The target is a GIY-YIG domain-containing protein from Flavobacteriaceae.

Target sequence: MIQNPVFTIKKFDFDSSLVDEFNNIHYVKDLWPIVYILSDGNVNEAYIGETTDAYARMSSHLKNNIKNKLTAIHLISSEKFNKSATLDIESNLIKYISGDGQYKLINGNIGLV

Starting antibody Fv, with heavy (H:) and light (L:) chains each numbered sequentially: VH: EVQLEQSGAELMKPGASVKISCKATGYTFTNNPIEWIKQRPGHSLEWIGEIFPKDGESYYNEKVKGKVTFTADASSNTAYMQLSSLTSEDSAVYYCARRSFKDDYWGQGTTLTVSS VL: DIELTQSPATLSVTPGDSVSLSCRASQSISSLLHWYQQKSHESPRLLIKYAKRLISGIPSRFSGSGSGTDFTLSINSVETEDFGVYFCQQDYAYPLTFGGGTKLDIK

Predicted complex (target, then binder):
Amino acid sequence: MIQNPVFTIKKFDFDSSLVDEFNNIHYVKDLWPIVYILSDGNVNEAYIGETTDAYARMSSHLKNNIKNKLTAIHLISSEKFNKSATLDIESNLIKYISGDGQYKLINGNIGLV
Amino acid sequence: EVQLEQSGAELMKPGASVKISCKATGYTFTNNPIEWIKQRPGHSLEWIGEIFPKDGESYYNEKVKGKVTFTADASSNTAYMQLSSLTSEDSAVYYCARRSFKDDYWGQGTTLTVSS
Amino acid sequence: DIELTQSPATLSVTPGDSVSLSCRASQSISSLLHWYQQKSHESPRLLIKYAKRLISGIPSRFSGSGSGTDFTLSINSVETEDFGVYFCQQDYAYPLTFGGGTKLDIK
Repeated sequence: MIQNPVFTIKKFDFDSSLVDEFNNIHYVKDLWPIVYILSDGNVNEAYIGETTDAYARMSSHLKNNIKNKLTAIHLISSEKFNKSATLDIESNLIKYISGDGQYKLINGNIGLV
Repeated sequence: EVQLEQSGAELMKPGASVKISCKATGYTFTNNPIEWIKQRPGHSLEWIGEIFPKDGESYYNEKVKGKVTFTADASSNTAYMQLSSLTSEDSAVYYCARRSFKDDYWGQGTTLTVSS
Repeated sequence: DIELTQSPATLSVTPGDSVSLSCRASQSISSLLHWYQQKSHESPRLLIKYAKRLISGIPSRFSGSGSGTDFTLSINSVETEDFGVYFCQQDYAYPLTFGGGTKLDIK
């Protein structure tokens, strides 16, 4: 069995200040594949996705009238990520969080494998 | 190298419909939105809208409501913009552009001429 | 809609001069402002992203400044290749909007 995979999770406020935060993150600037969770603990809603351009995707979400109500973002990254891995992680997180039931997913057209 | 290649110039009659294509290479097509921009001769750039090819989510300038439809075909890495009920006001150069955090890339433009 | 007002409309300069181009937003847009150059019969070319970030491959004589509502594109020691029209564009809210442009003429 592989030891604990090396990955990082970073949390930020989900607002227009993200551009400044993301300028300091190598894997965002390098367009590396990542998984993200938008959430709001006050209303227990979340959105799960994957992208190689985190800020371009977050910029669109900040303009979206449904998703811009969310207040936090978690970025999940690893040196071992590729597009196939991030799509798989996205799908499994969607299944896990839906099954857990503590958060309402607002994913519309989710990309299940 | 990211490249966006647009379909060729179009000469159309009023009332017709036209579909302009934008083929993307050099990146994963589903990761970034495609912007559509209009420029009439001697005028500034006008944002028409954008499409996210991953799920087809689209955002339109209210000024083009009912005129424009975006689609994307992930199997061919191509985005499309359809303009309907053409008038002389639709005569312009139309650009597609891929926006990213790092850089932007623009297509070469497609000239549309609508004349009777 | 967020309006971007660019001034001056036209600027005529001699190569070697330094110039500043203004873009003013009708409301605060944070630093979500981009600058483009367009030459005759060409696609726009991105120069500056997010008010201040110089794009790779753009000469260092170009710089951007500002935040909120007032933004500036500066060109130190203008070269003949810099003539064209310069547009600002906001990325803060839908619809995305462009300024009216500043034409830089080189004598």

All structures and binding outcomes here were computed, and none was measured.

## Candidate 1: H:F52S

H:F52S left predicted binding about the same as the starting design's. In CDR-H2, H:Phe52 had packed against target Arg57 and Ser60, whereas serine hydrogen-bonded to Arg57. H:Glu50 also gained a hydrogen bond to target Ser60, and H:Tyr59 packed on target Asn64, perhaps offsetting the missing ring. The starting design remained the running best.

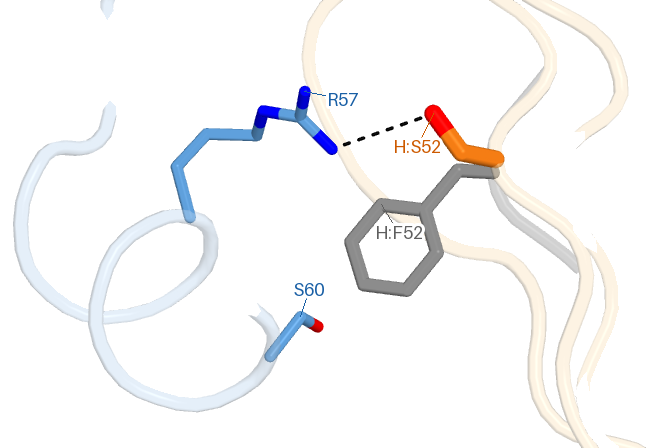
H:F52S beside target Arg57 and Ser60, with the old side chain gray, the new one orange and target residues blue. These views use one predicted model apiece and draw its polar contacts as dashes; the description keeps to bonds found in a majority of the models.

## Candidate 2: H:S100R + L:D91Y

The calculation strongly disfavored H:S100R + L:D91Y. H:Ser100 in CDR-H3 had only grazed the target, while L:Asp91 in CDR-L3 had held target Lys63 through a salt bridge and a backbone hydrogen bond. Tyrosine removed that negative charge, and both substitutions added bulk. No reliable bound structure emerged, so neither could be singled out.

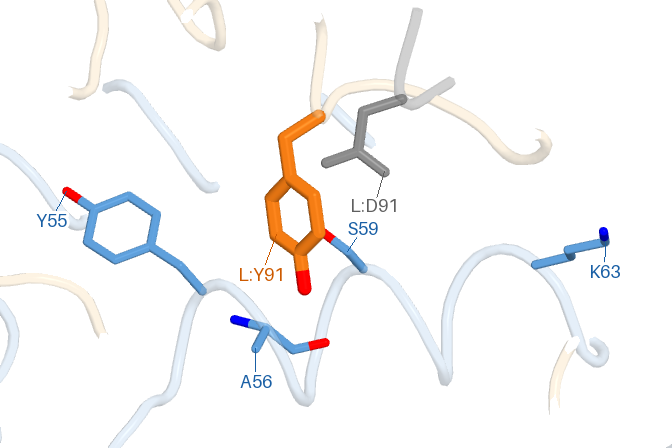
L:D91Y with target Tyr55, Ala56, Ser59 and Lys63.

## Candidate 3: H:E50G

Predicted binding was essentially unchanged by H:E50G. H:Glu50 in CDR-H2 had merely brushed target Ser60, and glycine made no lasting contact, suggesting that this side chain contributed little. The substitution was not kept.

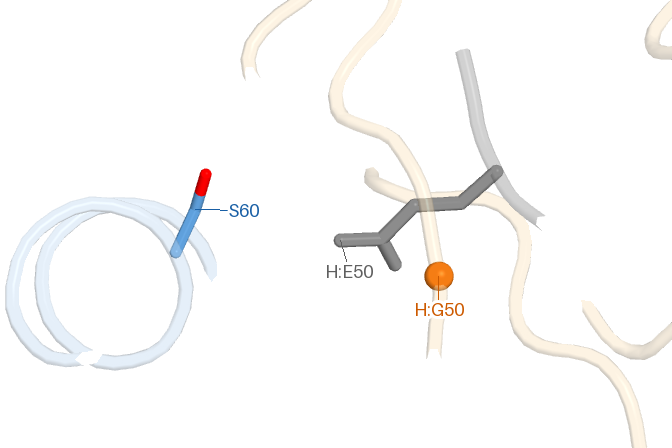
H:E50G near target Ser60.

## Candidate 4: H:K54N + H:S100E

H:K54N + H:S100E was neither favored nor disfavored by the calculation. Asparagine gave up the salt bridges from H:Lys54, in CDR-H2, to target Glu50 and Glu90, and H:Glu100 found no steady partner. The antibody shifted, losing contacts from H:Asn31 and H:Glu57 while bringing H:Phe52 against target Ala56 and L:Ser30 to target Ser16. That rearrangement may have compensated, but the running best stayed.

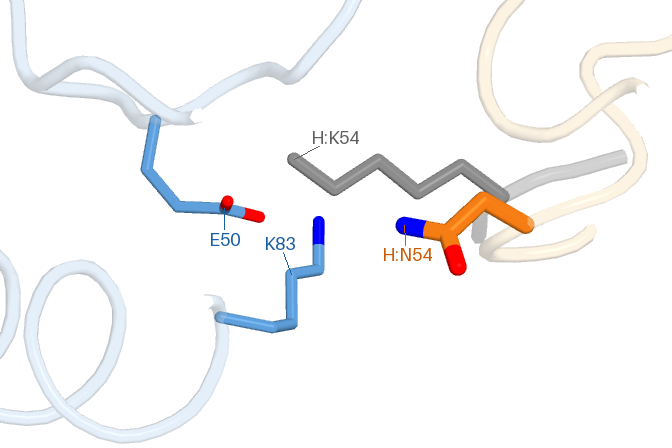
H:K54N with target Glu50 and Lys83, the old binder overlaid on the new pose.

## Candidate 5: L:S31T + L:Y94R

With L:S31T + L:Y94R, predicted binding was much weaker. L:Ser31 in CDR-L1 had lain at the fringe of the interface, whereas L:Tyr94 in CDR-L3 had packed against target Lys63. Arginine beside that lysine could be repulsive, but the complex could not be modelled with confidence, and neither substitution was tested alone.

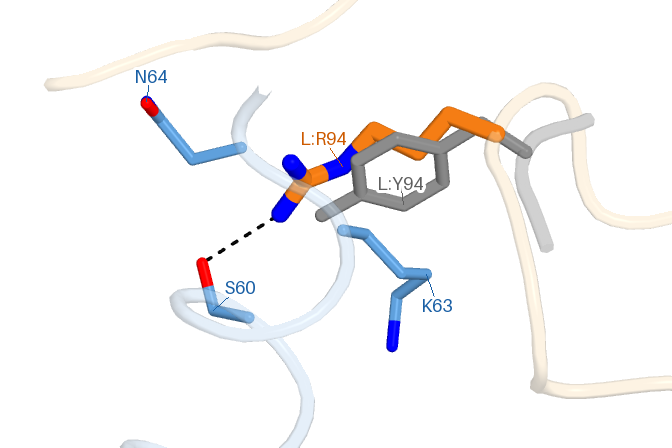
L:Y94R with target Ser60, Lys63 and Asn64.

## Candidate 6: H:F101Y + L:Y50N

H:F101Y + L:Y50N was favored by the calculation and became the running best. In CDR-H3, H:Tyr101 retained phenylalanine's packing on target Lys29 and Tyr55 and its backbone hydrogen bond to target Asp53. It lost packing on target Phe22 and Val28, but now hydrogen-bonded to target Asn23.

In CDR-L2, L:Asn50 gave up packing on target Val19 and added a hydrogen bond to target Tyr55. Nearby, H:Ser100 bonded to target Asp53 and framework L:Lys49 packed on Tyr55, although L:Asp91 lost its backbone bond to target Lys63. Better pairing of polar groups plausibly helped, with the credit undivided between the substitutions.

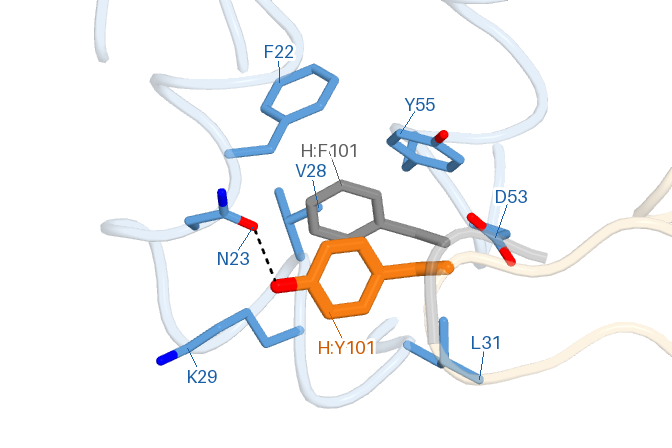
H:F101Y among target Phe22, Asn23, Val28, Lys29, Leu31, Asp53 and Tyr55.

## Candidate 7: H:Y101P

Predicted binding became far weaker with H:Y101P. Proline kept only the packing on target Tyr55, losing tyrosine's contacts with target Asn23, Lys29 and Asp53. It has neither an aromatic ring nor a backbone NH to donate a hydrogen bond. Contacts from H:Asn31, H:Lys54 and H:Tyr59 also disappeared, suggesting that this position steadied the wider interface.

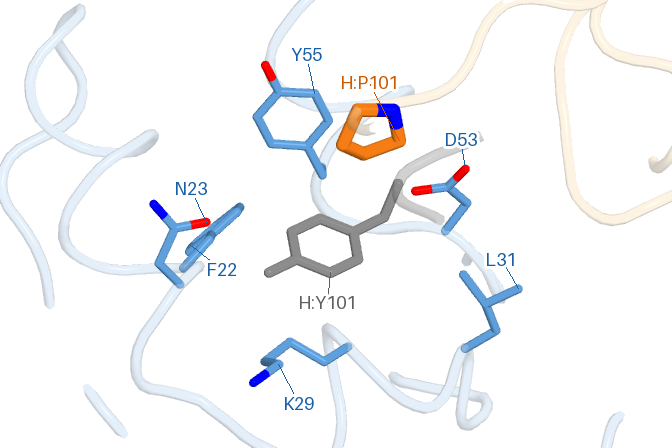
H:Y101P with target Asn23, Lys29, Asp53, Tyr55 and their neighbors.

## Candidate 8: H:D55M

The calculation disfavored H:D55M. This CDR-H2 aspartate had formed a salt bridge with target Arg57 in the starting design, but had no steady contact in the running best, and methionine made none either. L:Asp91 even regained its backbone bond to target Lys63. The contacts did not explain the result.

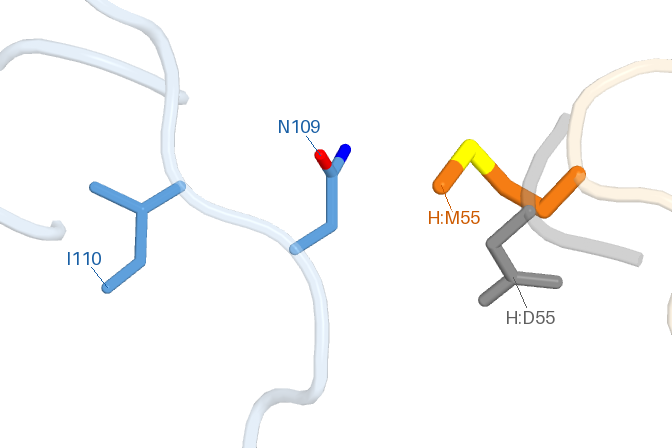
H:D55M with target Asn109 and Ile110.

## Candidate 9: H:Y101Q

H:Y101Q was strongly disfavored by the calculation. Like proline, glutamine kept only the packing on target Tyr55, and H:Ser100 lost its bond to target Asp53 as well. Because glutamine has an ordinary backbone and can form hydrogen bonds, the result pointed to a need for the broad aromatic ring.

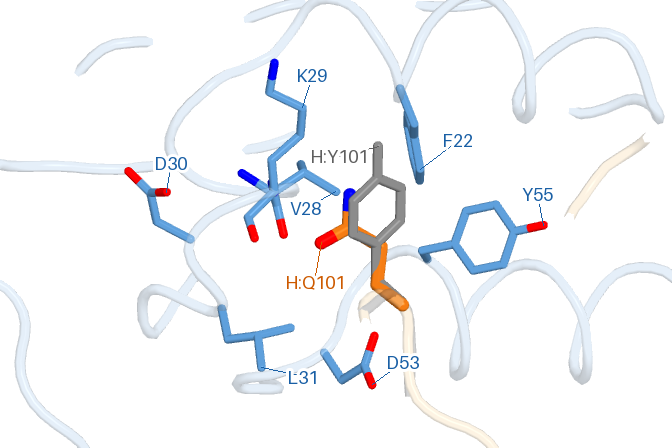
H:Y101Q with target Val28, Lys29, Asp53, Tyr55 and their neighbors.

## Candidate 10: H:K54T + H:Y101F

For H:K54T + H:Y101F, predicted binding was weaker. Threonine lost the salt bridges to target Glu50 and Glu90. Phenylalanine preserved the ring packing and backbone bond but, lacking a hydroxyl, only packed against target Asn23. Either loss could have mattered, though H:Lys54 had been replaced without net cost in the shifted pose of candidate 4.

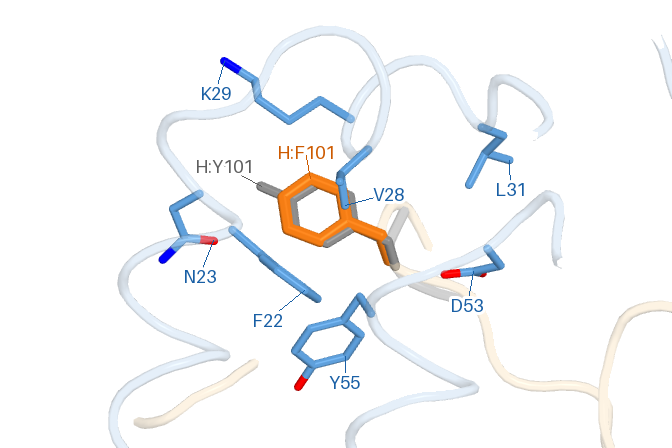
H:Y101F with target Asn23, Lys29, Asp53, Tyr55 and their neighbors.

## Candidate 11: L:L32D

L:L32D weakened predicted binding. L:Leu32 in CDR-L1 had packed against Val19 on a target helix, which the shorter aspartate scarcely reached. A carboxylate is a poor partner for a nonpolar side chain, a likely reason for the decline. H:Ser100 also lost its bond to target Asp53, and L:Asp91 traded its salt bridge with target Lys63 for a backbone hydrogen bond.

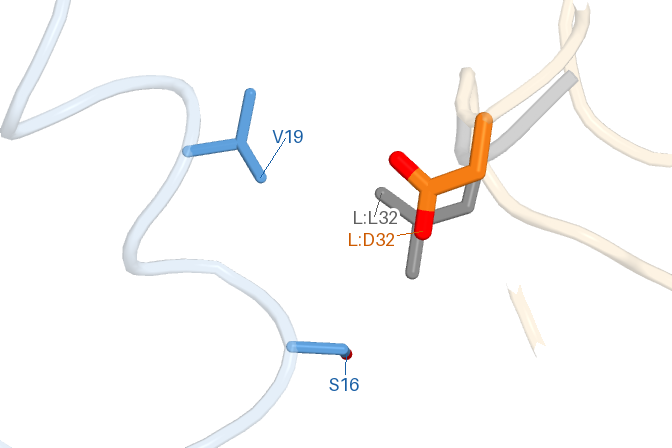
L:L32D beside target Ser16 and Val19.

## Candidate 12: H:R99P + L:N50Q

Predicted binding was stronger with H:R99P + L:N50Q, which became the running best. Glutamine, one methylene longer than asparagine, gave up the hydrogen bond to target Tyr55 but kept the packing, and bonded to target Asp20 and the backbone of target Val19. L:Tyr92 gained packing on target Ser16 and H:Lys102 on target Asp30, while L:Asp91 swapped its salt bridge for a backbone bond.

Both arginine and proline at H:99, in CDR-H3, made only glancing contact. Proline may have stiffened the loop, but its effect could not be separated from glutamine's longer reach.

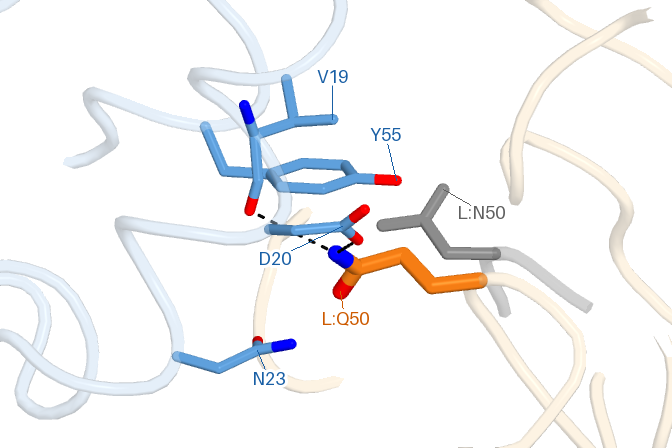
L:N50Q with target Val19, Asp20, Asn23 and Tyr55.

## Candidate 13: H:K54Y + H:E57T

H:K54Y + H:E57T was disfavored by the calculation. CDR-H2 lost the salt bridges from H:Lys54 to target Glu50 and Glu90, and from H:Glu57 to target Lys67. Tyrosine only skimmed target Arg57, and threonine found no partner. Losing complementary charges without replacement probably accounted for the weakening, though each position's share was unknown.

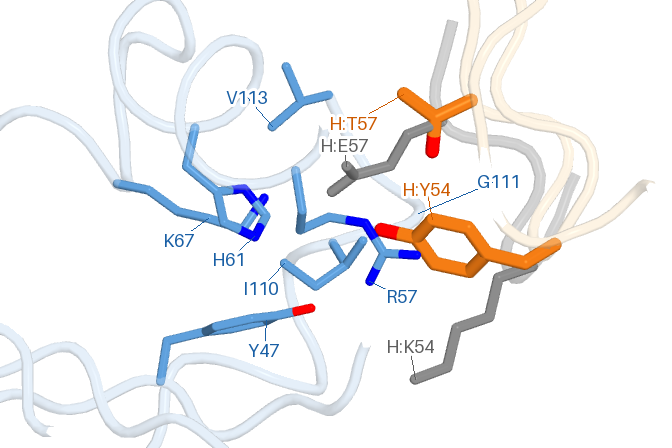
H:K54Y + H:E57T with target Arg57, His61, Lys67 and their neighbors.

## Candidate 14: H:N31S + H:K102P

H:N31S + H:K102P gave much weaker predicted binding. In CDR-H1, H:Asn31 had hydrogen-bonded to target Thr52 and Lys83, whereas serine managed only a backbone bond to Thr52. Proline lost H:Lys102's packing on target Asp30 and Leu31. The adjacent H:Tyr101 also lost its backbone bond to target Asp53, hinting at a distorted CDR-H3. New contacts elsewhere did not compensate, and either substitution may have contributed.

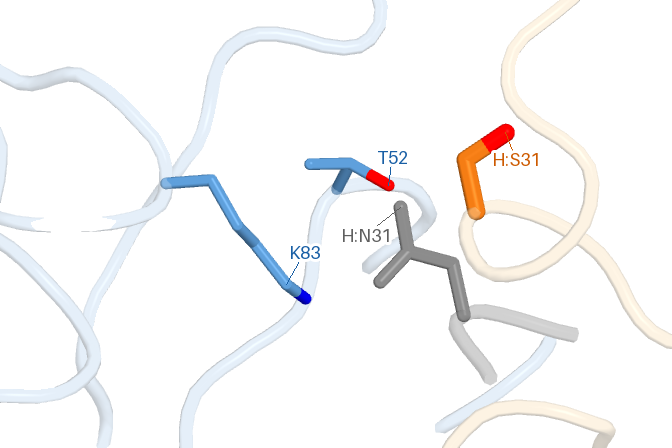
H:N31S beside target Thr52 and Lys83.

## Candidate 15: H:F52W

The calculation favored H:F52W, making it the running best. Tryptophan kept phenylalanine's packing on target Arg57 and Ser60, extended it to target Ala56, and hydrogen-bonded to Ser60. L:Asp91 also recovered its salt bridge with target Lys63. Serine here had roughly matched phenylalanine in an earlier background, so the gain may have come from combining a broad ring with a hydrogen-bond donor.

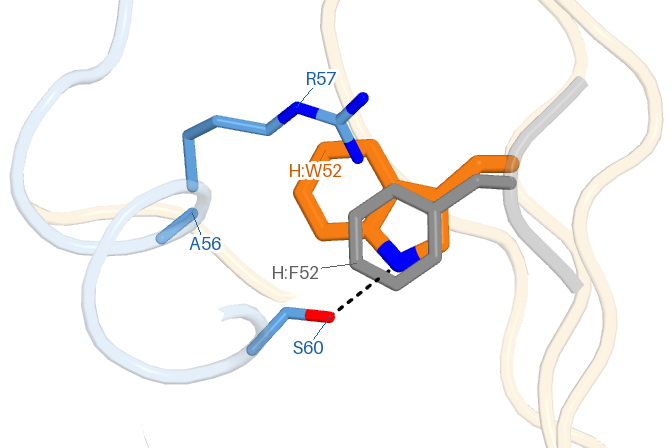
H:F52W against target Ala56, Arg57 and Ser60.

## Candidate 16: H:S100K

With H:S100K, predicted binding was far weaker. Serine had hydrogen-bonded to target Asp53, but lysine packed on target Leu31 instead of pairing with that acid. H:Lys102 lost its own packing on Leu31, and hydrogen bonds from H:Trp52 and L:Ser31 vanished. Long basic residues seemed to fit poorly, consistent with candidate 2, whereas glutamate had been tolerated in candidate 4's shifted pose.

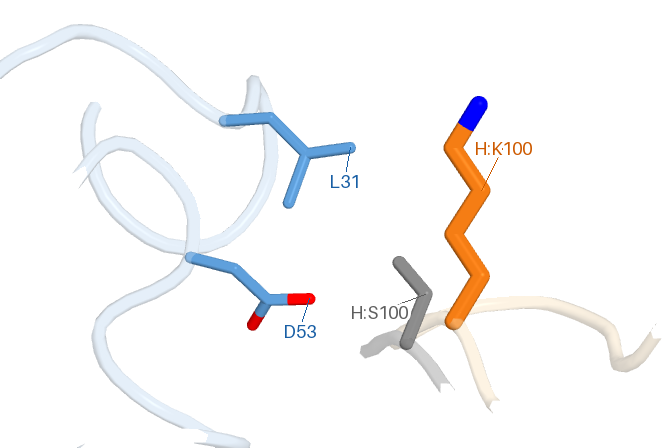
H:S100K beside target Leu31 and Asp53.

## Candidate 17: H:N31K + H:D55E

The calculation disfavored H:N31K + H:D55E. H:Lys31 formed a salt bridge with target Glu50, and H:Glu55 reached target Arg57 for another. However, asparagine's hydrogen bonds to target Thr52 and Lys83 gave way to packing alone, and H:Glu57 lost its bond to target Asn64. The new charge pairs apparently did not repay those losses.

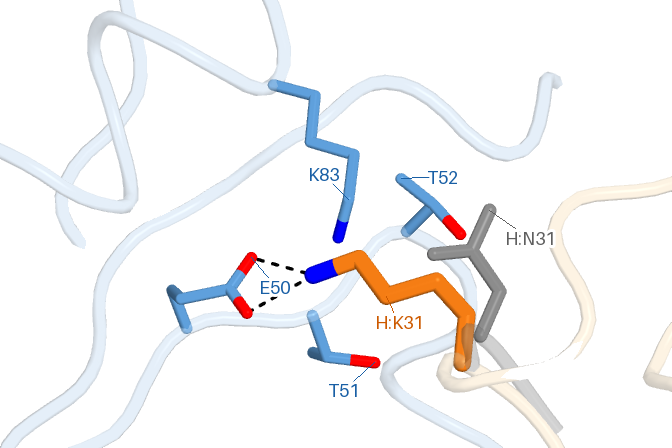
H:N31K with target Glu50, Thr51, Thr52 and Lys83.

## What the predictions favor

The overall best was candidate 15, carrying H:F52W + H:R99P + H:F101Y + L:Y50Q. Its predicted binding was far stronger than the starting design's, and its interface was modelled with confidence.

Final sequence: VH: EVQLEQSGAELMKPGASVKISCKATGYTFTNNPIEWIKQRPGHSLEWIGEIWPKDGESYYNEKVKGKVTFTADASSNTAYMQLSSLTSEDSAVYYCARPSYKDDYWGQGTTLTVSS VL: DIELTQSPATLSVTPGDSVSLSCRASQSISSLLHWYQQKSHESPRLLIKQAKRLISGIPSRFSGSGSGTDFTLSINSVETEDFGVYFCQQDYAYPLTFGGGTKLDIK

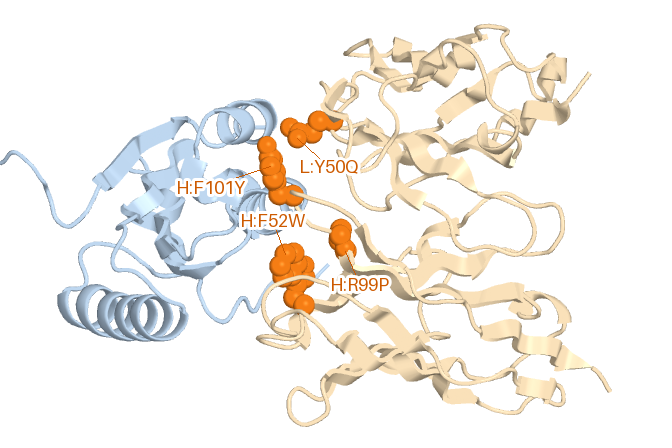
The final complex, with the target pale blue, the binder pale orange and side chains that differ from the start as orange spheres.

The predictions favored aromatic residues that also form hydrogen bonds: H:Tyr101 against target Asn23, Lys29 and Tyr55, and H:Trp52 along the helix bearing target Ala56, Arg57 and Ser60. They also favored small, polar H:Ser100 at target Asp53 and nonpolar L:Leu32 on target Val19.

Support for other positions came from paired substitutions and was less direct. It favored amides at L:Gln50, facing target Asp20, and H:Asn31, facing target Thr52 and Lys83, along with H:Pro99. It also favored keeping H:Lys54 opposite target Glu50 and Glu90, H:Glu57 opposite target Lys67, and L:Asp91 and L:Tyr94 around target Lys63.

The calculation argued against losing the ring at H:101, or placing lysine at H:100, aspartate at L:32 or methionine at H:55. Proline at H:102 and arginine at L:94 were suspect, and added salt bridges were not favored when they came at the cost of existing hydrogen bonds.